Antibody Fv variants against an MqsA family antitoxin

The starting design is an antibody Fv that sits mainly against the cysteine-bearing loops of its target, a type II toxin-antitoxin system MqsA family antitoxin from Candidatus Accumulibacter. All structures and outcomes described here are computed predictions rather than measurements.

Target, possibly one domain of the protein: MKCPICRHGETRPGAVTVPLECGGMTIVFREVPALVCENCGEAFHDEAVTASLLKQAEQAAAAGVEIDVRRFAVAA

Starting design: VH: EVQLVESGGGLVQPGGSLRLSCAASGFDFASSFIHWVRQAPGKGLEWVAYIKADRGVISYADSVKGRFTISADTSKNTAYLQMNSLRAEDTAVYYCARFPKPTGGLWVDSSGPGFAYWGQGTLVTVSS VL: DIQMTQSPSSLSASVGDRVTITCRASQSIDDYLAWYQQKPGKAPKLLIYSTSILQSGVPSRFSGSRSGTDFTLTISSLQPEDFATYYCQQNGYLPDTFGQGTKVEIK

Backbone model:
Amino acid sequence: MKCPICRHGETRPGAVTVPLECGGMTIVFREVPALVCENCGEAFHDEAVTASLLKQAEQAAAAGVEIDVRRFAVAA
Amino acid sequence: EVQLVESGGGLVQPGGSLRLSCAASGFDFASSFIHWVRQAPGKGLEWVAYIKADRGVISYADSVKGRFTISADTSKNTAYLQMNSLRAEDTAVYYCARFPKPTGGLWVDSSGPGFAYWGQGTLVTVSS
Amino acid sequence: DIQMTQSPSSLSASVGDRVTITCRASQSIDDYLAWYQQKPGKAPKLLIYSTSILQSGVPSRFSGSRSGTDFTLTISSLQPEDFATYYCQQNGYLPDTFGQGTKVEIK
């Protein structure tokens, strides 16, 4: 589909690294599913992926994690 | 605190040239889309151009293509609009504005929100 | 290019009135529509993006809706600070294009 940011490129399925900071914690999710624009490189996550990222980050912060790196859970 | 500050406006004769600057702070300049939008006195808004410096992604409105050049210096967090072959109809307040992108990939599936951050504008007057 | 036609071009209203401004796209723009408020000598201020999503810090008396290619900005109870010029913008397809503006004046 056409990229809504640059309005030139097409988005294609891909995977990106998502760094998050929450309450003094840093967590990096590797290989997060996304639609990635071929032209400008912007990535877009669907609602389910976004919710999962936020939930995992909140749980890690509540558990006292300061820094973590994880591979995002991939559906089989 | 996102800030955008335009400078370089002034009075110029038709056929002349002028270079506008947009100094940015408070966000990752190189990966952001910086747009120029202009407003003729007493008139509505007209999109002019954008740049995303890290990818070299640029676009122009047809009304300025071939006459205006957008560029950026990421070491100075500054975008530029070089305006050549100026015409009376280029007379306007020129704004730079930031078009949003997902922060850390945490954007809901909706399209981008629009121009939430604008500079104060710089006036360009093209007159004999 | 996609033309955005705003109506009315101006209106007079009193504090407390319900105000409706419409914007028609010349072709489908999906939900890629934003509304801006602009006061004299100032840059535009984003009110609504994606047709109906309120920008952070914007009062809830502002709302947006869509019917096909017709878009509506509604101010449910006009306040003194709302007297301004309002613009719609499509930002789904380059070039981005703006409506000509609607001036909301005190009656």

Numbering runs sequentially along each chain, and binder residues are marked VH or VL. VH F33 lies against target I5, C6 and C40, and VH F99 and W107 also touch I5. In CDR-H2, VH Y50, K52 and R55 hydrogen-bond to the target backbone at C6, C40 and N39, respectively, and VH K52 forms a salt bridge with target E42. From CDR-H3, VH L106 reaches target L20, T50, L53 and L54. VL N91, L94 and D96 gather around target R7.

The VH Y50->W / VL Y32->E change is predicted to hurt binding. It replaces the tyrosine that bonds to the backbone of target C6 and the CDR-L1 tyrosine that rests on target P4. The variant has no reliable pose, so its new contacts are unknown, and the starting design remains the running best.

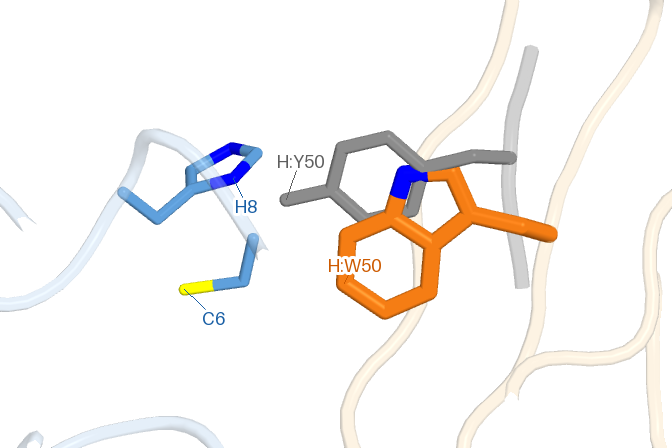
VH Y50->W beside target C6 and H8, with the old side chain gray, the new one orange and target residues blue. The close-ups each come from a single predicted structure, whose polar contacts are dashed; the text goes by what most predictions agree on, which may be fewer bonds.

The expected effect of VH S31->H/Y50->I/R55->T on affinity is detrimental. VH S31 in CDR-H1 only grazes target E42, whereas VH Y50 and R55 bond to the target backbone. The shorter replacements probably cannot keep those bonds, although the pose is too uncertain to show this.

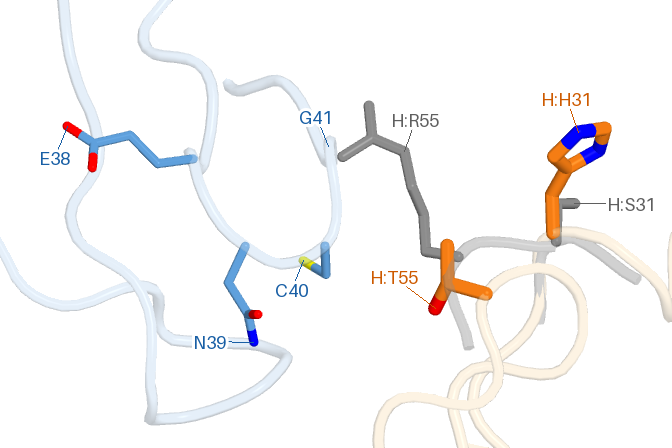
VH S31->H/R55->T, laid onto the earlier design's pose, near target E38, N39, C40 and G41.

Judged against the running best, the VH F33->E/F99->W / VL G92->P variant has a looser predicted hold. Both phenylalanines originally touch target I5, and VL G92 brushes target R7. No dependable pose emerges. A charge beside nonpolar I5 is one plausible cost, but the edits cannot be separated.

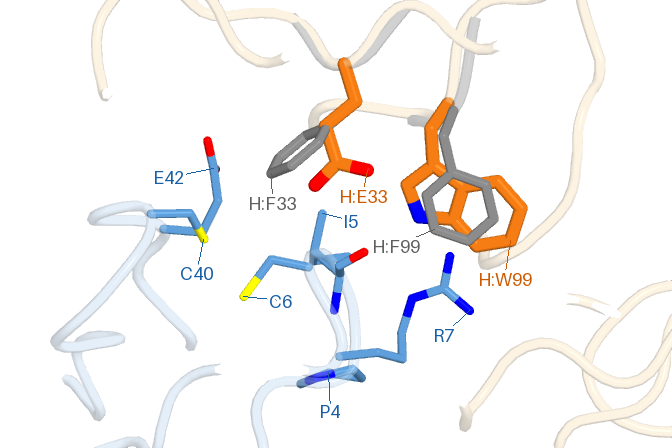
VH F33->E/F99->W, laid onto the earlier design's pose, near target I5, C6 and C40.

With VH F33->M alone, the modelled interface is likely worse than that of the running best. A flexible chain replaces the ring covering target I5, C6 and C40, and the Fv can no longer be placed confidently. At this stage, nonpolar character alone appears insufficient here.

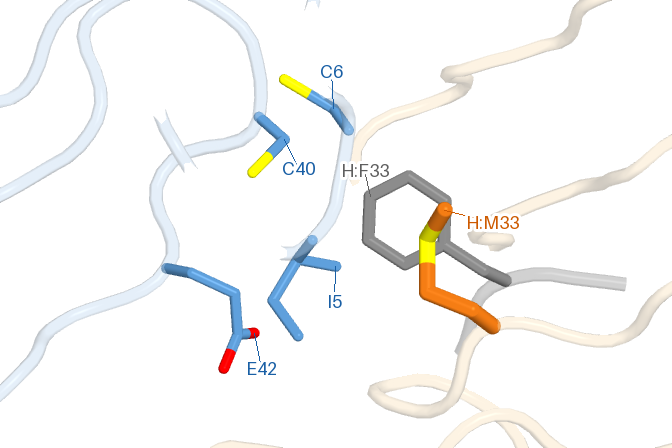
VH F33->M with target I5, C6, C40 and E42.

Due to VH K52->Y/V57->M/W107->H, the predicted interaction is undermined. The edits remove the charge paired with target E42, alter the residue lying on target N39 and C40, and shrink the ring beside target I5. Without a trustworthy pose, the share of each is unknown.

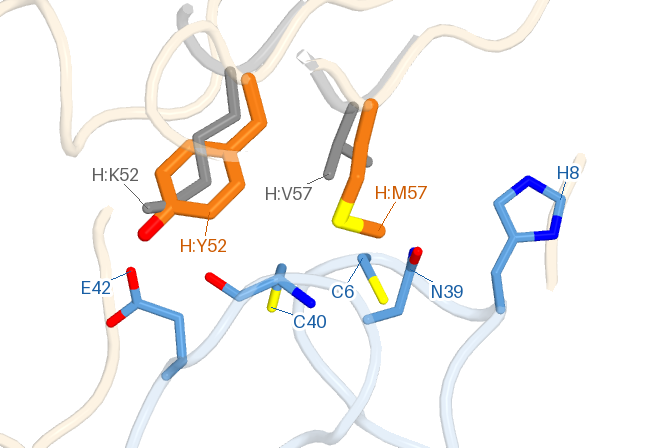
VH K52->Y/V57->M, laid onto the earlier design's pose, near target N39, C40 and E42.

The VL D96->I change hurts predicted binding. This CDR-L3 aspartate forms a salt bridge with target R7, which isoleucine cannot do. The variant's placement is uncertain, but leaving the arginine without its countercharge is a likely cause.

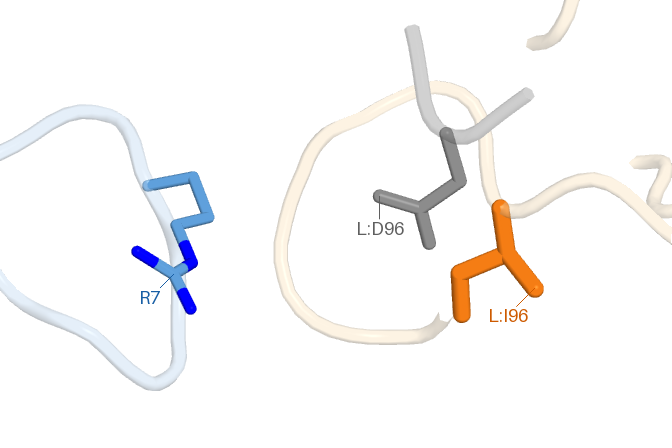
VL D96->I with target R7.

The computed effect of VH F33->N/R55->K / VL D96->E on affinity is detrimental. Two edits keep their charge but alter their reach toward target N39 and R7, while asparagine puts a small polar group where a ring covered target I5. Any of them could contribute, and the new contacts are unresolved.

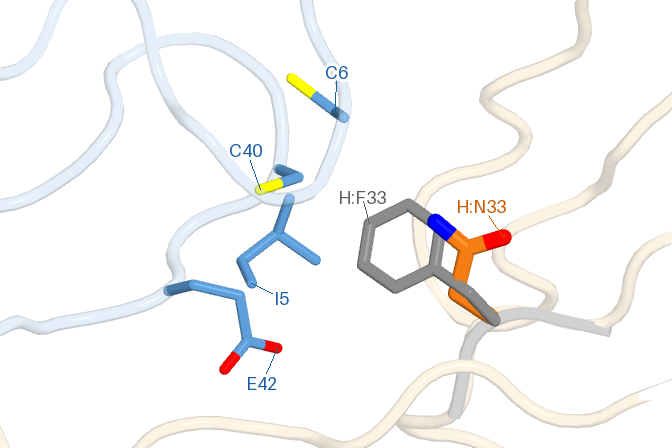
VH F33->N, laid onto the earlier design's pose, near target I5, C6, C40 and E42.

Against the running best, the VH V57->T/P102->A variant is expected to hold the target more loosely. Threonine adds polarity beside target N39 and C40, and alanine removes the CDR-H3 proline ring resting on target F44. The pose is again unreliable, and the starting design is retained.

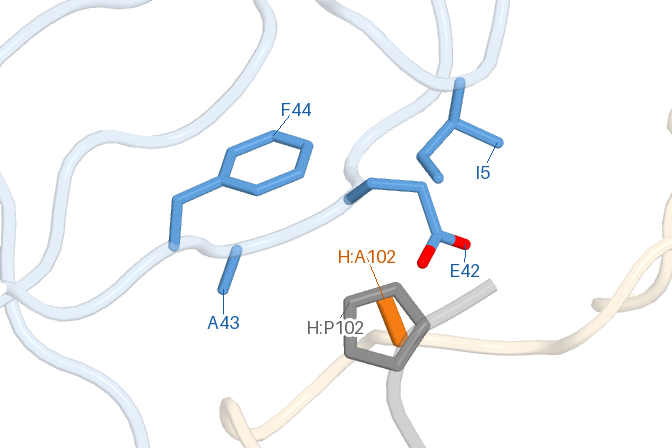
VH P102->A with target I5, E42, A43 and F44.

For VH D109->I, the modelled interface is likely better than that of the running best. The CDR-H3 aspartate has no persistent contact, whereas isoleucine lies against target M1. Nearby, VH W107 gains a hydrogen bond to target E42, contact with F44 and a backbone-to-backbone bond with H45. VH K52 and K101 lose their packing against target E42, and VH P102 leaves F44. Trading a charge for a nonpolar group seems to let the loop settle differently, and the edit is carried forward.

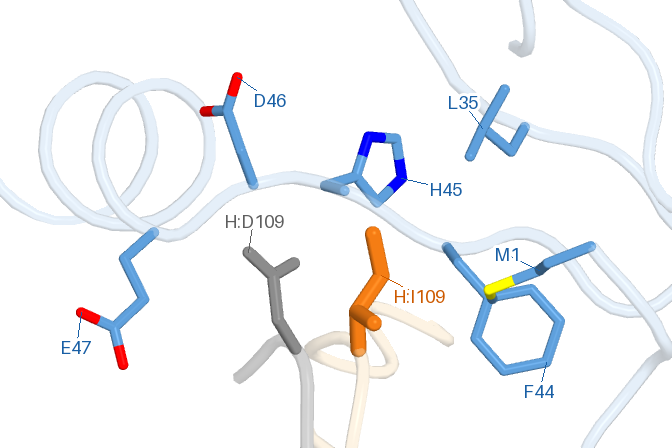
VH D109->I with target M1, L35, F44, H45, D46 and E47.

With VH R55->L / VL L94->I, the predicted interaction is essentially undisturbed. VH L55 still touches target C40 but lacks the bond to N39, and VL I94 keeps target R7 while losing H8. The lost contacts appear dispensable in this setting. Neither edit is kept.

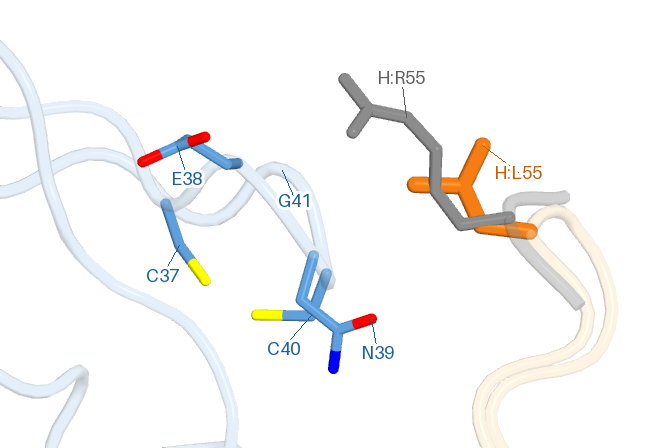
VH R55->L with target C37 through G41.

The VH T103->P change is predicted to help binding. Old and new residues alike only skim target L20, so contacts do not explain the gain. Proline may restrict CDR-H3 to a suitable shape. The edit joins the running best.

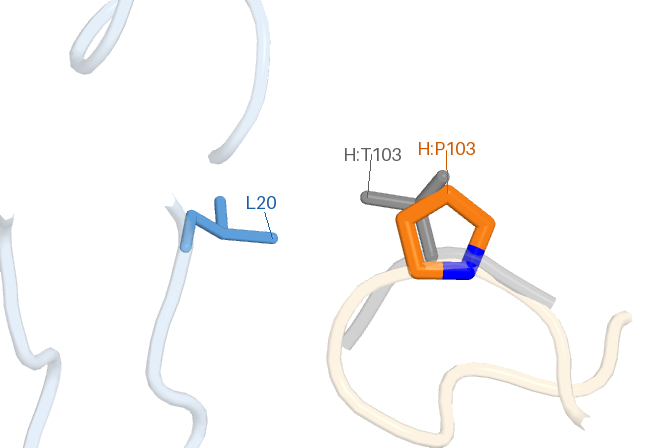
VH T103->P with target L20.

The expected effect of VH A116->G on affinity is detrimental. Neither residue at this position near the end of CDR-H3 makes lasting contact with the target, and VH I109 even gains contact with target L35 and D46. The cost may be indirect, perhaps a more flexible loop base. Alanine stays.

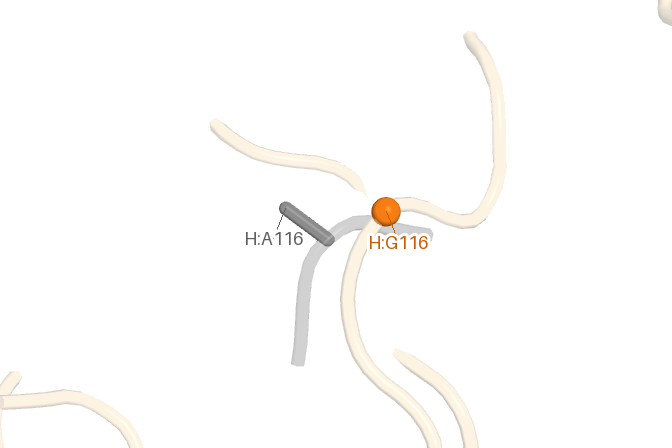
VH A116->G, with no target residue close enough to be drawn.

Judged against the running best, the VL D96->V variant has a looser predicted hold. The salt bridge to target R7 disappears, and valine finds no stable contact. New packing of VH K52 on target E42 and VH I109 on target D46 apparently does not compensate. As with isoleucine, the lost charge is the likely cause, and the edit is dropped.

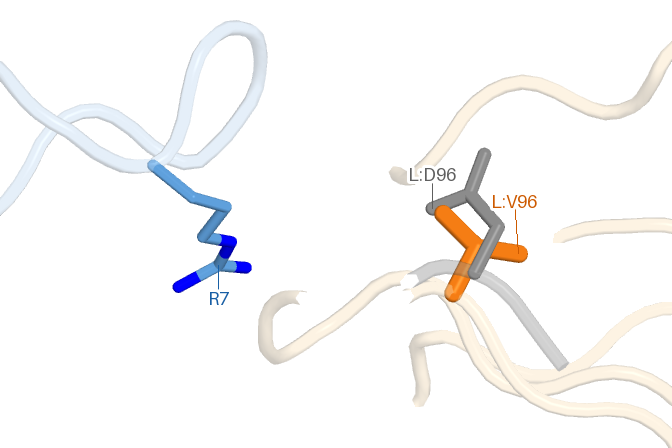
VL D96->V with target R7.

For VH P100->H/S110->G / VL G92->D, the computed interface is likely better than that of the running best. Where glycine only brushed target R7, VL D92 makes a salt bridge and a backbone hydrogen bond with target K2. The two CDR-H3 positions have no regular contact before or after. Elsewhere, VH L106 gains contact with target T50 and L54, and VH V108 with T50, while VH K52 and K101 lose salt bridges to target E42. The new charge pair is a plausible contributor, but no variant isolates it. All three edits are carried forward.

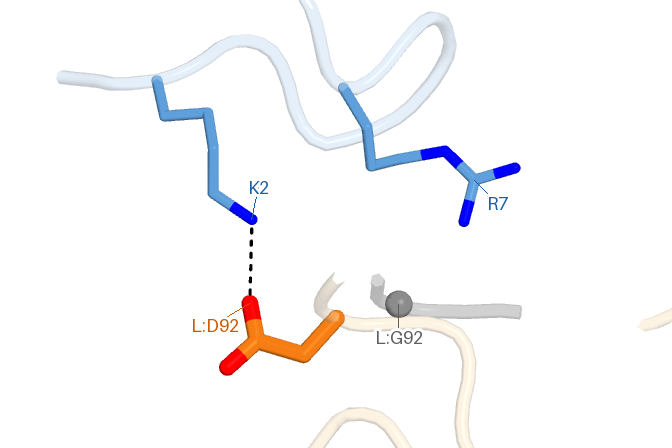
VL G92->D with target K2 and R7.

Due to VH G104->S, the modelled interaction is undermined. Glycine lightly touches target L20 and L54. Serine sits more fully against L54, but VH L106 loses target L53 and L54, and VH V108 loses T50. Even a small side chain here seems to shift CDR-H3 off the target helix, and glycine is retained.

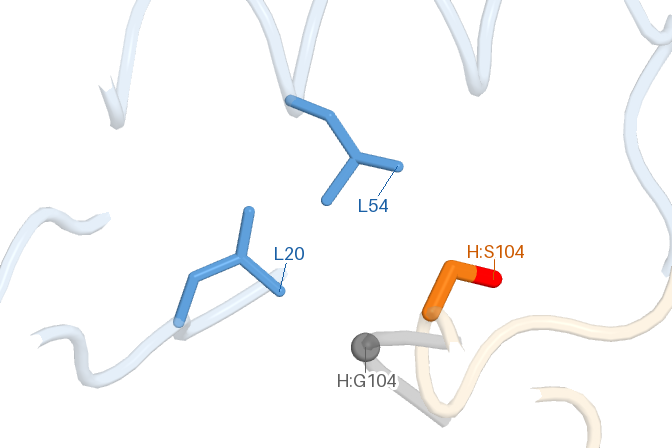
VH G104->S with target L20 and L54.

The VH Y50->E/W107->A change is predicted to hurt binding severely. VH E50 gains a salt bridge with target R7 but gives up the hydrogen bond and packing at C6. VH A107 keeps contact with target F44 and the backbone bond to H45, but loses I5 and E42. Packing also disappears between VH L106 and target H45, VH V108 and target T50, and VL Y93 and target K2. An added charge pair seems a poor exchange for two aromatic side chains, and both edits are discarded.

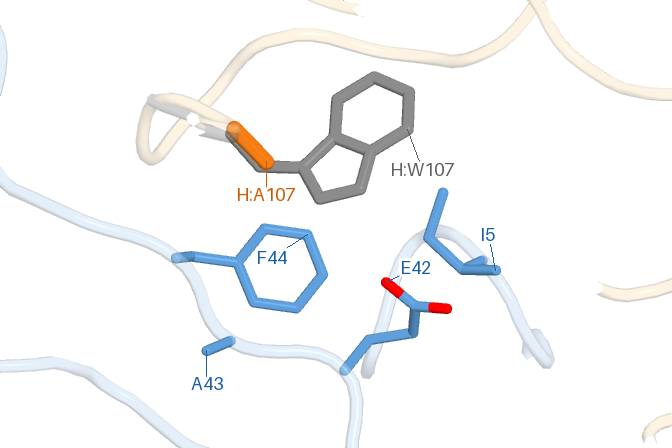
VH W107->A with target I5, E42, A43 and F44.

No appreciable effect on affinity is expected from VH F33->L. Leucine keeps the contact with target I5 and loses C6 and C40, suggesting that the ring is not essential in this design. Methionine fared worse in the starting design, a difference that could reflect either side-chain shape or the intervening edits. The running best keeps phenylalanine.

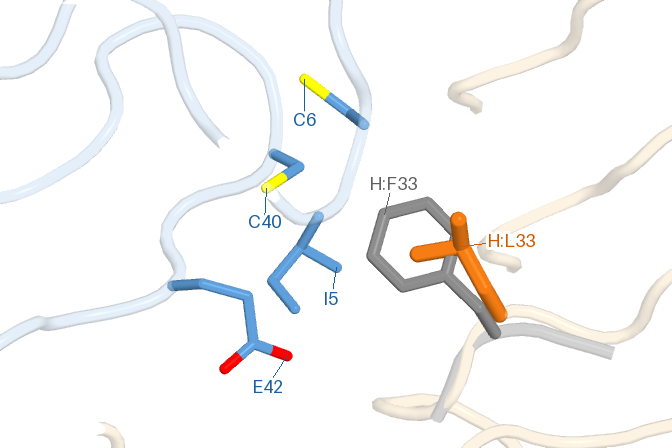
VH F33->L with target I5, C6, C40 and E42.

Judged against the running best, the VH S111->R / VL D30->S variant has a firmer predicted hold. VH S111 has no sustained contact, whereas arginine reaches from CDR-H3 to form a salt bridge with target E47. VL position 30, in CDR-L1, makes no steady contact in either form. The bridge is the more visible explanation, though the edits are tested only together. Both are kept.

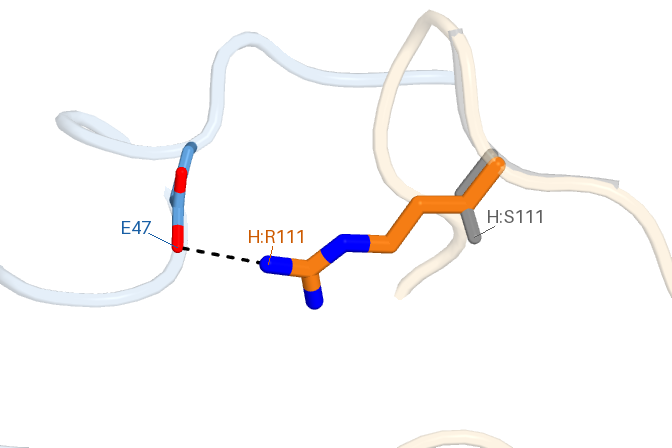
VH S111->R with target E47.

This variant is the best design overall, with a confidently modelled interface and far better predicted binding than the start. It carries VH P100->H/T103->P/D109->I/S110->G/S111->R and VL D30->S/G92->D.

Final design: VH: EVQLVESGGGLVQPGGSLRLSCAASGFDFASSFIHWVRQAPGKGLEWVAYIKADRGVISYADSVKGRFTISADTSKNTAYLQMNSLRAEDTAVYYCARFHKPPGGLWVIGRGPGFAYWGQGTLVTVSS VL: DIQMTQSPSSLSASVGDRVTITCRASQSISDYLAWYQQKPGKAPKLLIYSTSILQSGVPSRFSGSRSGTDFTLTISSLQPEDFATYYCQQNDYLPDTFGQGTKVEIK

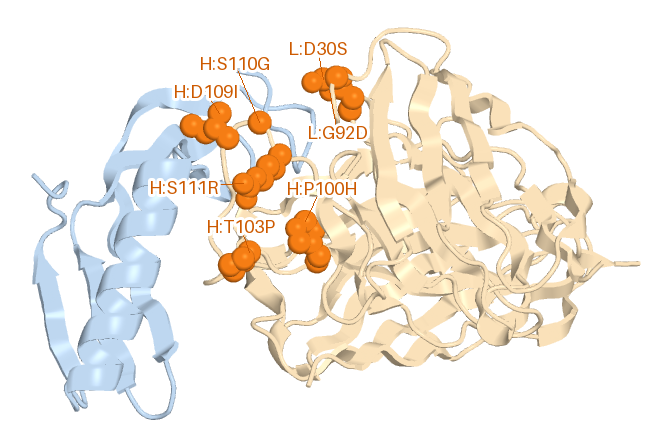
The whole final complex, with the target pale blue, the binder pale orange and side chains that differ from the start as orange spheres.

The predictions favor a binder that covers target I5, C6 and C40 with large nonpolar or aromatic groups. VH F33, Y50, F99 and W107 supply that cover, with leucine tolerated at VH 33 in a later design. Every variant replacing VH Y50, F99 or W107 fares worse, though always alongside other edits. In CDR-H3, the favored arrangement has VH L106 and V108 on the target helix around T50, and VH W107 and I109 bonded to the backbone of target H45, with the nonpolar isoleucine also covering target M1, L35 and F44. Proline at VH 103, glycine at VH 104 and alanine at VH 116 are preferred, probably for loop shape.

Around this core, the predictions favor complementary charges. Aspartate at VL 96 opposite target R7 is the best supported, while VL D92 opposite target K2 and VH R111 opposite target E47 each arrive within a beneficial group of edits. They disfavor a nonpolar residue at VL 96, serine at VH 104, glycine at VH 116, and combinations that trade the central aromatic residues for small or polar ones.